# Editing a nanobody against a bacterial DUF7660 protein

The target is a bacterial protein containing a DUF7660 domain, and the sequence used may be just one domain of it. The site is a mostly helical stretch at its N-terminus, mixing hydrophobic and acidic side chains. The binder is a 112-residue nanobody.

Target sequence: MKLHDLLESVTDEQSFLAFVEALREDREIDATAEKASPSSPYGPTQGGWENVTIESFLESACSWAEDTGFGESQNLSDASPWRKFATFLYLGKIYE

Starting nanobody: EVQLVESGGGLVQAGGSLRLSCVASGIDIGGRFMAWYRQPPGNERDWVATIGRYGTNYADSVKGRFTVSRDNAKNTLYLQMNSLEPEDTATYYCWDLRERIWGQGTLVTVSS

Here is the predicted structure of the unmutated complex.
Amino acid sequence: MKLHDLLESVTDEQSFLAFVEALREDREIDATAEKASPSSPYGPTQGGWENVTIESFLESACSWAEDTGFGESQNLSDASPWRKFATFLYLGKIYE
Amino acid sequence: EVQLVESGGGLVQAGGSLRLSCVASGIDIGGRFMAWYRQPPGNERDWVATIGRYGTNYADSVKGRFTVSRDNAKNTLYLQMNSLEPEDTATYYCWDLRERIWGQGTLVTVSS
Repeated sequence: MKLHDLLESVTDEQSFLAFVEALREDREIDATAEKASPSSPYGPTQGGWENVTIESFLESACSWAEDTGFGESQNLSDASPWRKFATFLYLGKIYE
Repeated sequence: EVQLVESGGGLVQAGGSLRLSCVASGIDIGGRFMAWYRQPPGNERDWVATIGRYGTNYADSVKGRFTVSRDNAKNTLYLQMNSLEPEDTATYYCWDLRERIWGQGTLVTVSS
């Protein structure tokens, strides 16, 4: 399952919550895989998580928001607030 | 062993409705993150809908026409498909995120 596909379809509370569940499940699956076969501490995890602590996740999401004008530079100005916030959380996973 | 078995596909006229079923065994589907996918003839599998504990999400092409639901007592996931279009013709698959497994698929053909 591609989180990006779900993210692009977020428009309301229900789709936002479904996306957040998918993100949480993705982290849980990744953490289980990392426990069984750890990746290098200097790169992303097997599931592509750049940020694996609450602190780094939040810092990276905020850095993305600052760097992009909360997605304005990525054409999110007209997206629903639900999609903007879902994007913020997704970038907490992948932004470095 | 975890298994997912889809059923309910068939031939339907454009504008019609179908309900697909996905019966699960080896897992309790209650509260699990599950999805429907479809593979049009000669194409890649495309995401259709997700259902979790707290919400649902739909691909833009099916929003307002398709509804995902489940009956925990029957351990069954459903896809209610209304206002069907020829572009909905595909093999439909049920999927479980945690186990990363697919069903065998059920063919839906929508004629004009």

Numbering is sequential along each chain rather than by an antibody scheme. Every residue named here up to position 29 is the target's, and every one from 30 onward is the nanobody's. All structures and binding changes are computed, and none has been checked by measurement.

Each mutant is built on and compared with the baseline, meaning the best design so far.

## 1. p.Gly52Ala, p.Arg53Lys and p.Arg98Ser

In CDR2, Gly52 grazes the target's Glu21, and Arg53 makes a backbone hydrogen bond to it. In CDR3, Arg98 forms salt bridges with Glu25 and Glu28, though it also sits near the like-charged Arg24.

When these edits enter the baseline, predicted binding is greatly weakened, and no reliable pose emerges. Serine cannot replace the salt bridges, which is a plausible cause, but three simultaneous edits leave the blame unassigned.

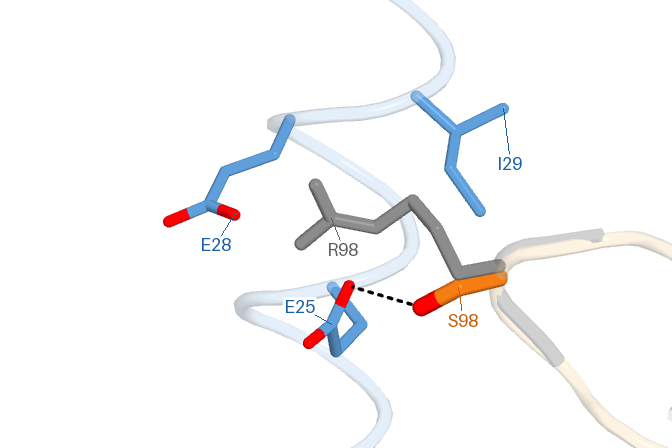
The p.Arg98Ser edit beside target Glu25, Glu28 and Ile29, with the old side chain in gray, the new one in orange and target residues in blue. Each close-up shows one of several predicted models, with close polar atoms joined by dashes; the text counts only contacts that most of the models share.

## 2. p.Asn57Ile

Asn57, in CDR2, hydrogen-bonds to the backbone of the target's Leu6 and rests against Ser15.

For this variant, we'd expect stronger binding than the baseline's, so it becomes the new baseline. Ile57 gives up the hydrogen bond but contacts Leu6, Ser9, Val10, Ser15 and Ala18. With leucine, valine and alanine lining this patch, a branched hydrocarbon probably suits it better than an amide.

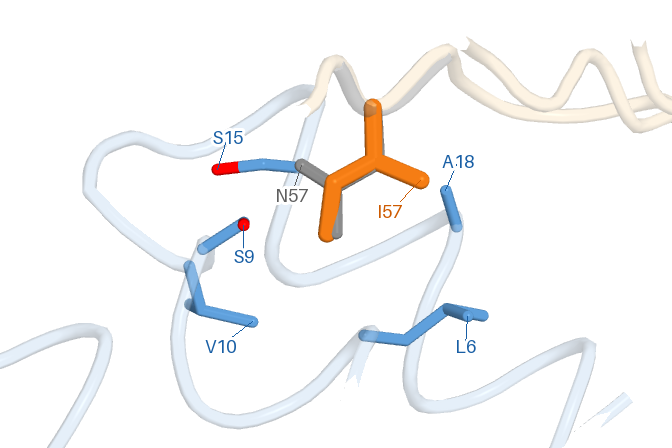
The p.Asn57Ile edit among target Leu6, Ser9, Val10, Ser15 and Ala18.

## 3. p.Ala35Gly and p.Trp95Gln

Both positions face the target's Met1: Ala35 in CDR1 only brushes it, while Trp95 in CDR3 packs against it.

Incorporating the pair is predicted to reduce affinity, and the baseline stays. Neither new residue holds a steady target contact, and the nanobody's Leu97 loses Glu25. Both edits remove nonpolar surface near the methionine, so either could contribute.

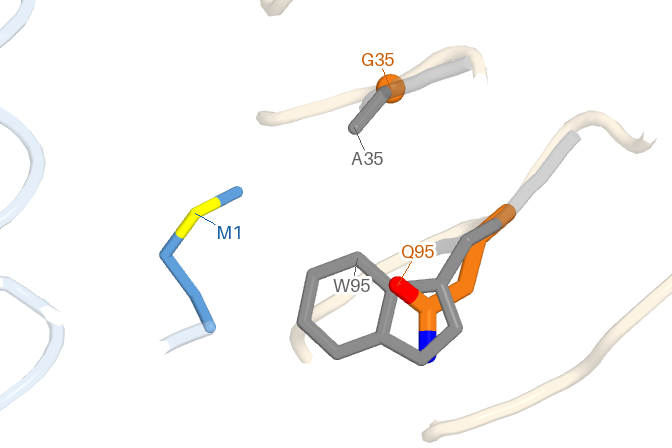
The p.Trp95Gln and p.Ala35Gly edits near target Met1.

## 4. p.Thr50Asp

Thr50, in CDR2, makes only marginal contact with the target's Met1 in this baseline.

If aspartate is introduced, the computed verdict is severe impairment, with no dependable pose. The likely problem is burying a charge near hydrophobic Met1 and Leu6, where it would shed water with little in return.

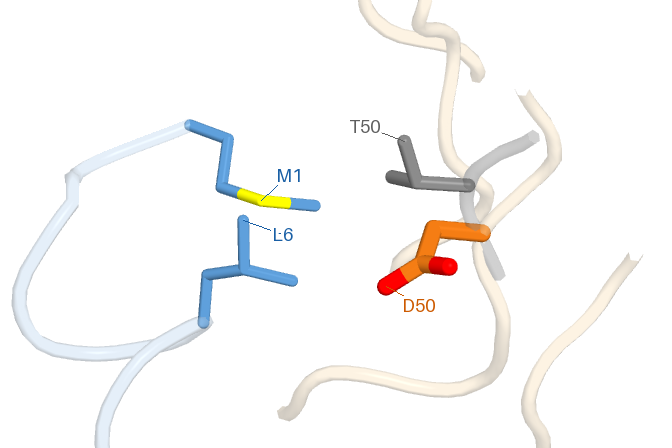
The p.Thr50Asp edit near target Met1 and Leu6.

## 5. p.Gly31His and p.Gly55Val

Gly31 in CDR1 skims the target's Glu21, and Gly55 in CDR2 skims Gln14, Ala18 and Glu21.

With both edits in place, modelled binding is much weaker and the complex has no trustworthy pose. Either side chain might crowd a spot where glycine fits, and this mutant cannot tell us which.

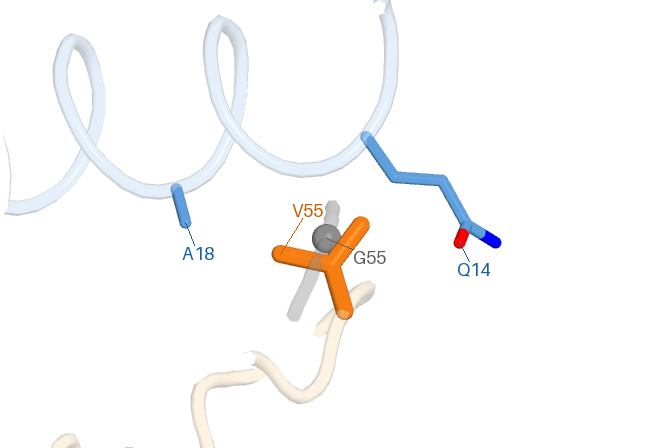
The p.Gly55Val edit near target Gln14 and Ala18.

## 6. p.Gly52Ala and p.Arg100Gln

Gly52 lies just within reach of the target's Glu21, and Arg100 in CDR3 only grazes Ile29.

We'd expect this variant to bind more strongly, and both edits carry forward. Ala52 now packs against Glu21, while Gln100 has no persistent target contact. The added methyl may fill a small gap, although its effect is not isolated. Alanine is evidently tolerated here, which shifts suspicion for mutant 1 toward the two arginine edits.

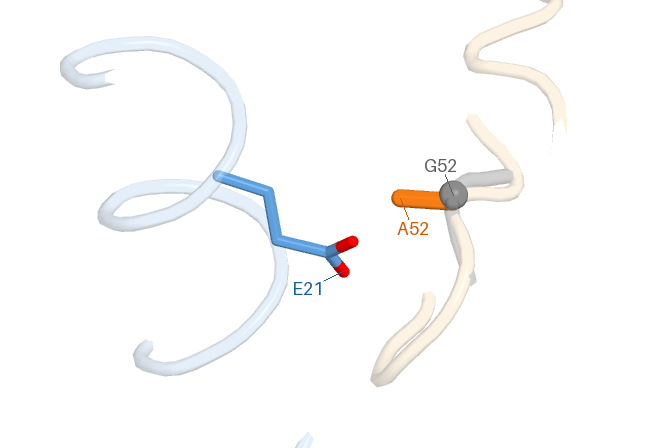
The p.Gly52Ala edit beside target Glu21.

## 7. p.Tyr54Ile

Tyr54, in CDR2, leans on the target's Leu17 and makes a backbone hydrogen bond to Glu21.

Incorporating isoleucine should leave predicted affinity about the same, so the baseline keeps tyrosine. Ile54 retains the Leu17 contact and loses the hydrogen bond, while Ala52 picks up Ala18. Hydrophobic contact with the leucine apparently does not require an aromatic ring.

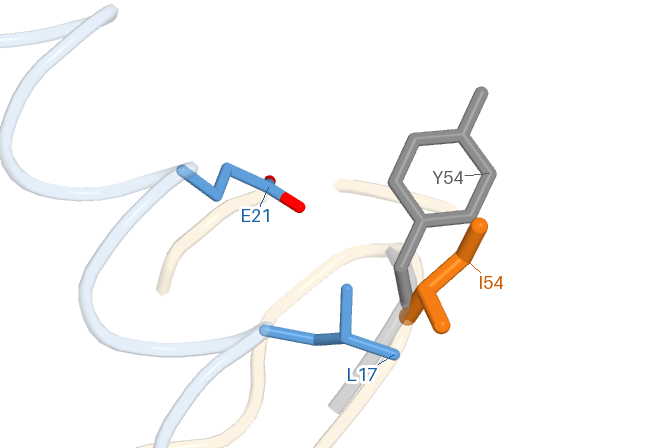
The p.Tyr54Ile edit beside target Leu17 and Glu21.

## 8. p.Trp95Lys

Trp95 lays its broad indole ring against the target's Met1.

If lysine replaces it, the predicted verdict is a large impairment. Lys95 finds no stable contact, the nanobody's Phe33 and Leu97 both lose Met1, and Leu97 also loses Glu25. Together with mutant 3, this suggests that tryptophan organizes a hydrophobic cluster that flexible polar side chains cannot maintain.

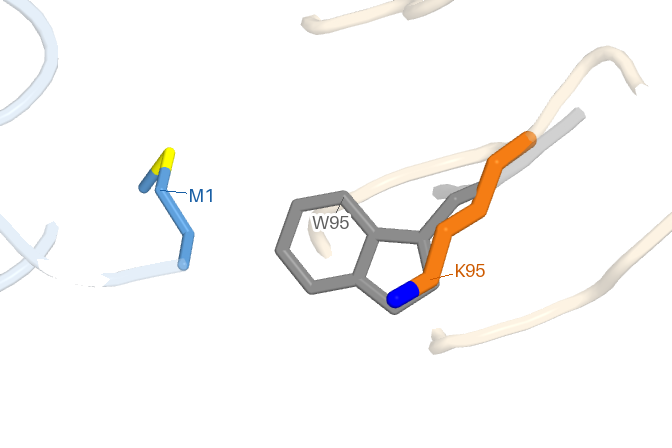
The p.Trp95Lys edit near target Met1.

## 9. p.Thr56Ile and p.Ile57Asn

Thr56 in CDR2 makes backbone-to-backbone hydrogen bonds with the target's Gln14 and Ser15. Ile57 covers the patch formed by Leu6, Ser9, Val10, Ser15 and Ala18.

When both are changed, predicted binding drops sharply and no credible pose remains. Restoring asparagine presumably surrenders the gain from mutant 2. However, the starting design docks with Asn57, so Ile56 may add trouble of its own.

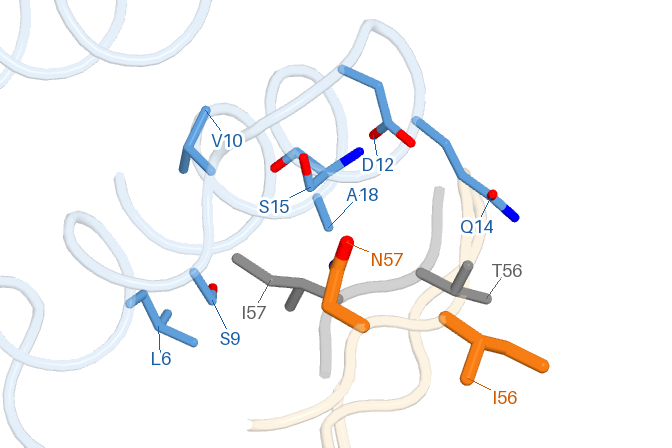
The p.Ile57Asn and p.Thr56Ile edits with target Leu6, Ser9, Val10, Asp12, Gln14, Ser15 and Ala18.

## 10. p.Phe33Tyr and p.Tyr54Ala

Phe33 in CDR1 contacts the target's Met1, Glu21 and Ala22. Tyr54 supplies its Leu17 packing and backbone hydrogen bond to Glu21.

For this variant, we'd expect far weaker binding, and its placement on the target is unresolved. The added hydroxyl at 33 may not fit, or alanine at 54 may be too short to cover Leu17. The two effects cannot be separated.

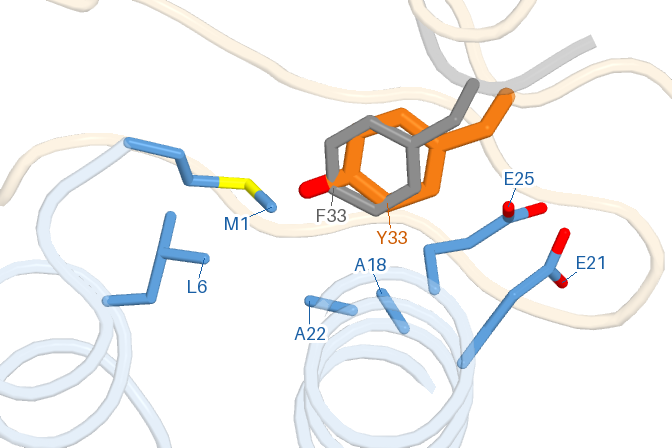
The p.Phe33Tyr edit with target Met1, Leu6, Ala18, Glu21, Ala22 and Glu25.

## 11. p.Gly55Arg

Gly55 lightly touches the target's Gln14, Leu17, Ala18 and Glu21.

Incorporating arginine is predicted to cut affinity heavily, leaving no reliable pose. A positive charge near Glu21 looks attractive on paper, but there may be no room for it so close to the helix.

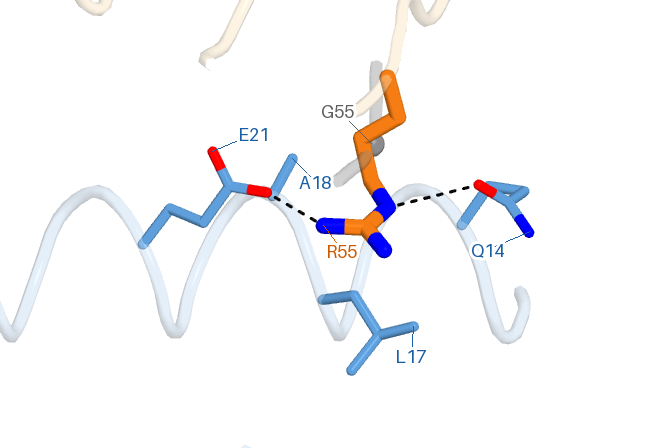
The p.Gly55Arg edit near target Gln14, Leu17, Ala18 and Glu21.

## 12. p.Gly55Ser

This edit puts a small polar side chain where Gly55 skims the same four target residues.

If serine is introduced, the computed verdict is major impairment. Yet Ser55 packs against Leu17 and Ala18 and hydrogen-bonds to Glu21 and the Ala18 backbone.

Elsewhere, the nanobody's Trp47 trades Leu6 and Ser9 for Met1, Tyr54 loses Leu17, Phe33 gains Ala18, and Thr56 gains a backbone hydrogen bond to Gln14. The local gains seem to come at the price of shifting the whole interface.

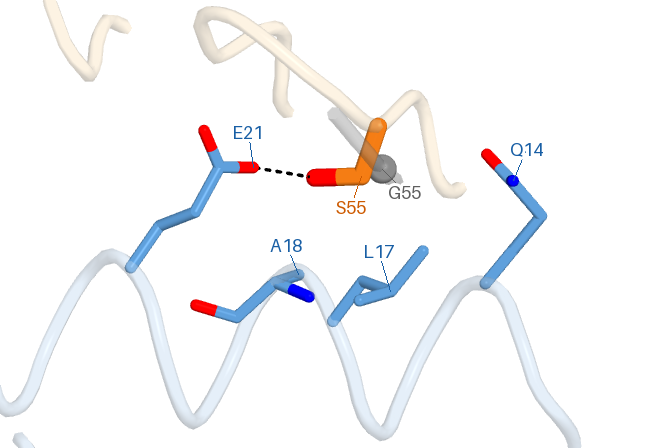
The p.Gly55Ser edit near target Gln14, Leu17, Ala18 and Glu21.

## 13. p.Gly55Val

Valine is now tried alone at Gly55, which faces the target helix around Ala18.

When it enters the baseline, modelled binding is drastically weakened, with no convincing pose. This edit could therefore account for mutant 5 without any help from His31, although the baseline has changed since then.

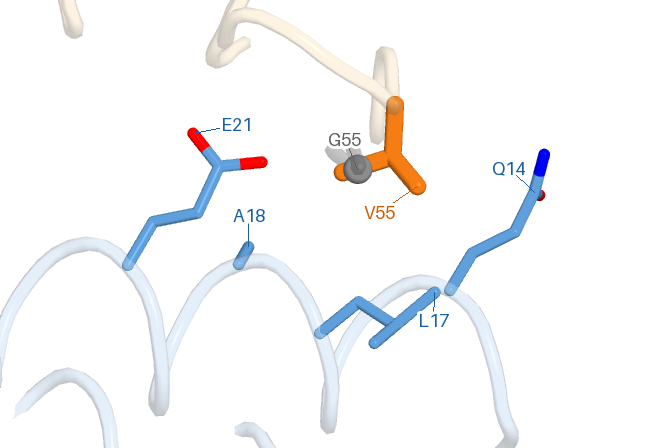
The p.Gly55Val edit near target Gln14, Leu17, Ala18 and Glu21.

## 14. p.Gly55Ala and p.Arg98Gln

Gly55 has only its glancing contacts, whereas Arg98 pairs with the target's Glu25 and Glu28.

We'd expect this variant to bind much more weakly, and no firm pose is found. It adds a methyl at a sensitive position and removes the charge behind the salt bridges. Either could be responsible.

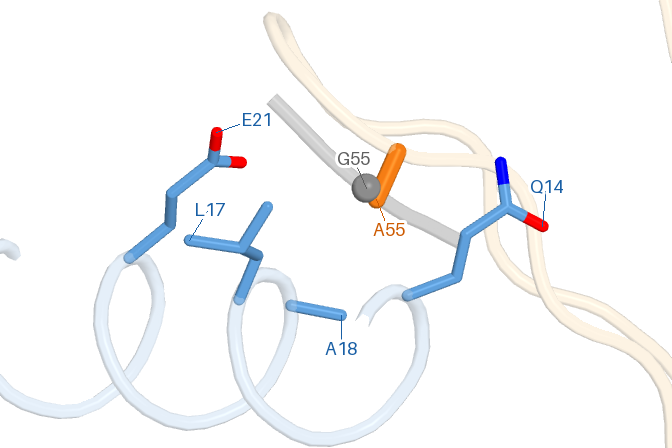
The p.Gly55Ala edit near target Gln14, Leu17, Ala18 and Glu21.

## 15. p.Gly30Ser, p.Phe33Ile and p.Glu99Leu

Gly30 in CDR1 and Glu99 in CDR3 have no steady target contacts. Phe33 sits against the target's Met1, Glu21 and Ala22.

Incorporating all three is predicted to boost affinity, and they join the baseline. Ile33 packs against Glu21 and Glu25, while Ser30 and Leu99 still make no lasting contact. Thr50 gains packing on Met1, and Arg98 on Glu25.

The smaller residue at 33 may let its neighbors settle closer. Removing Glu99 might also ease repulsion from this acidic site, so no single edit earns the credit.

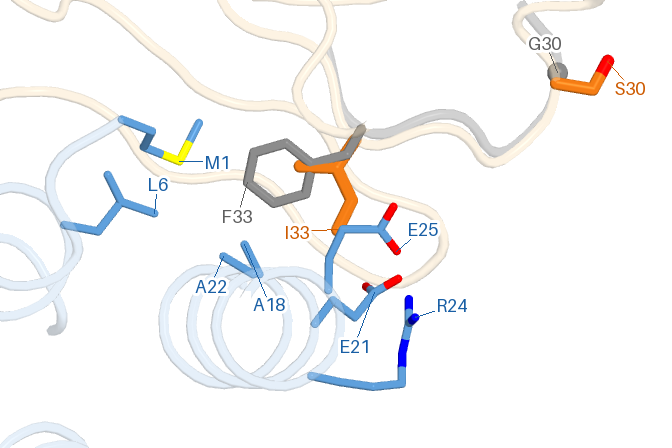
The p.Phe33Ile and p.Gly30Ser edits with target Met1, Leu6, Ala18, Glu21, Ala22, Arg24 and Glu25.

## 16. p.Gly55Phe

In the updated baseline, Gly55 brushes the target's Gln14, Ala18 and Glu21.

If phenylalanine is introduced, the predicted verdict is steep impairment, without a dependable pose. Since small, large, polar and nonpolar replacements all fare badly, the position probably needs glycine's lack of bulk or its unusual backbone freedom.

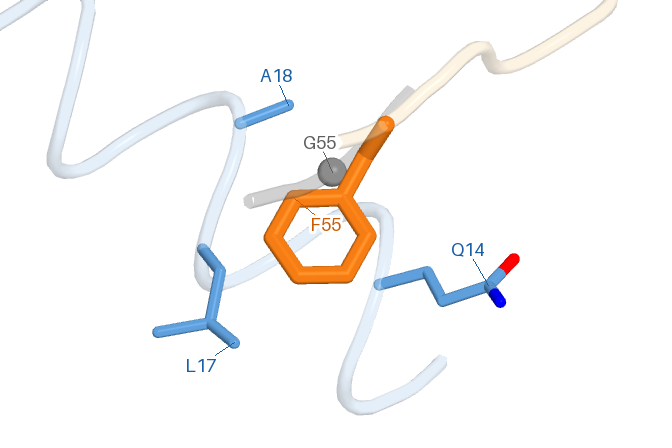
The p.Gly55Phe edit near target Gln14, Leu17 and Ala18.

## What this target wants

The best design is mutant 15, which carries p.Gly30Ser, p.Phe33Ile, p.Gly52Ala, p.Asn57Ile, p.Glu99Leu and p.Arg100Gln. Its modelled interface is confident, and its predicted binding is far better than the starting nanobody's.

Final nanobody: EVQLVESGGGLVQAGGSLRLSCVASGIDISGRIMAWYRQPPGNERDWVATIARYGTIYADSVKGRFTVSRDNAKNTLYLQMNSLEPEDTATYYCWDLRLQIWGQGTLVTVSS

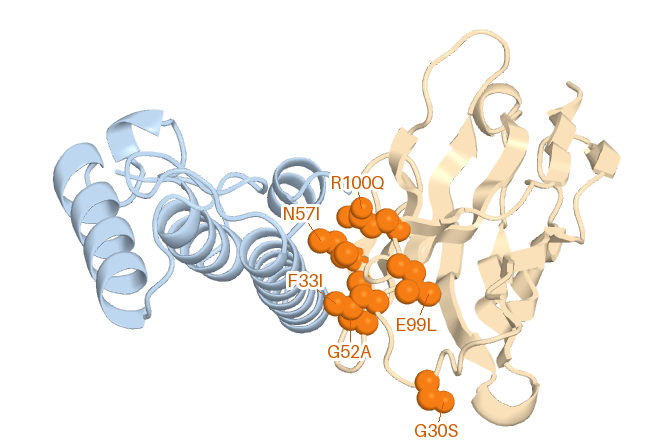
The final complex, with the target in pale blue, the nanobody in pale orange and side chains that differ from the start as orange spheres.

The predictions favor hydrophobic cover on the target's nonpolar patches. That means isoleucine at nanobody position 57 against Leu6, Val10 and Ala18, tryptophan at 95 with Leu97 against Met1, and tyrosine or isoleucine at 54 against Leu17. Ala52 and Ile33 fit against Glu21, though each arrives alongside other edits.

Backbone hydrogen bonds from Arg53 and Tyr54 to the target's Glu21, and from Thr56 to Gln14 and Ser15, hold CDR2 in the model. Trp47, Tyr58 and Lys63, all left unedited, meet the target around Ser9. Arg98 complements Glu25 and Glu28 and looks worth keeping, although it is never edited alone.

The predictions argue against aspartate at 50, a flexible polar residue at 95 and, most consistently, any side chain at 55. Gly55 makes very little contact, yet the models favor keeping it even over a serine that adds hydrogen bonds.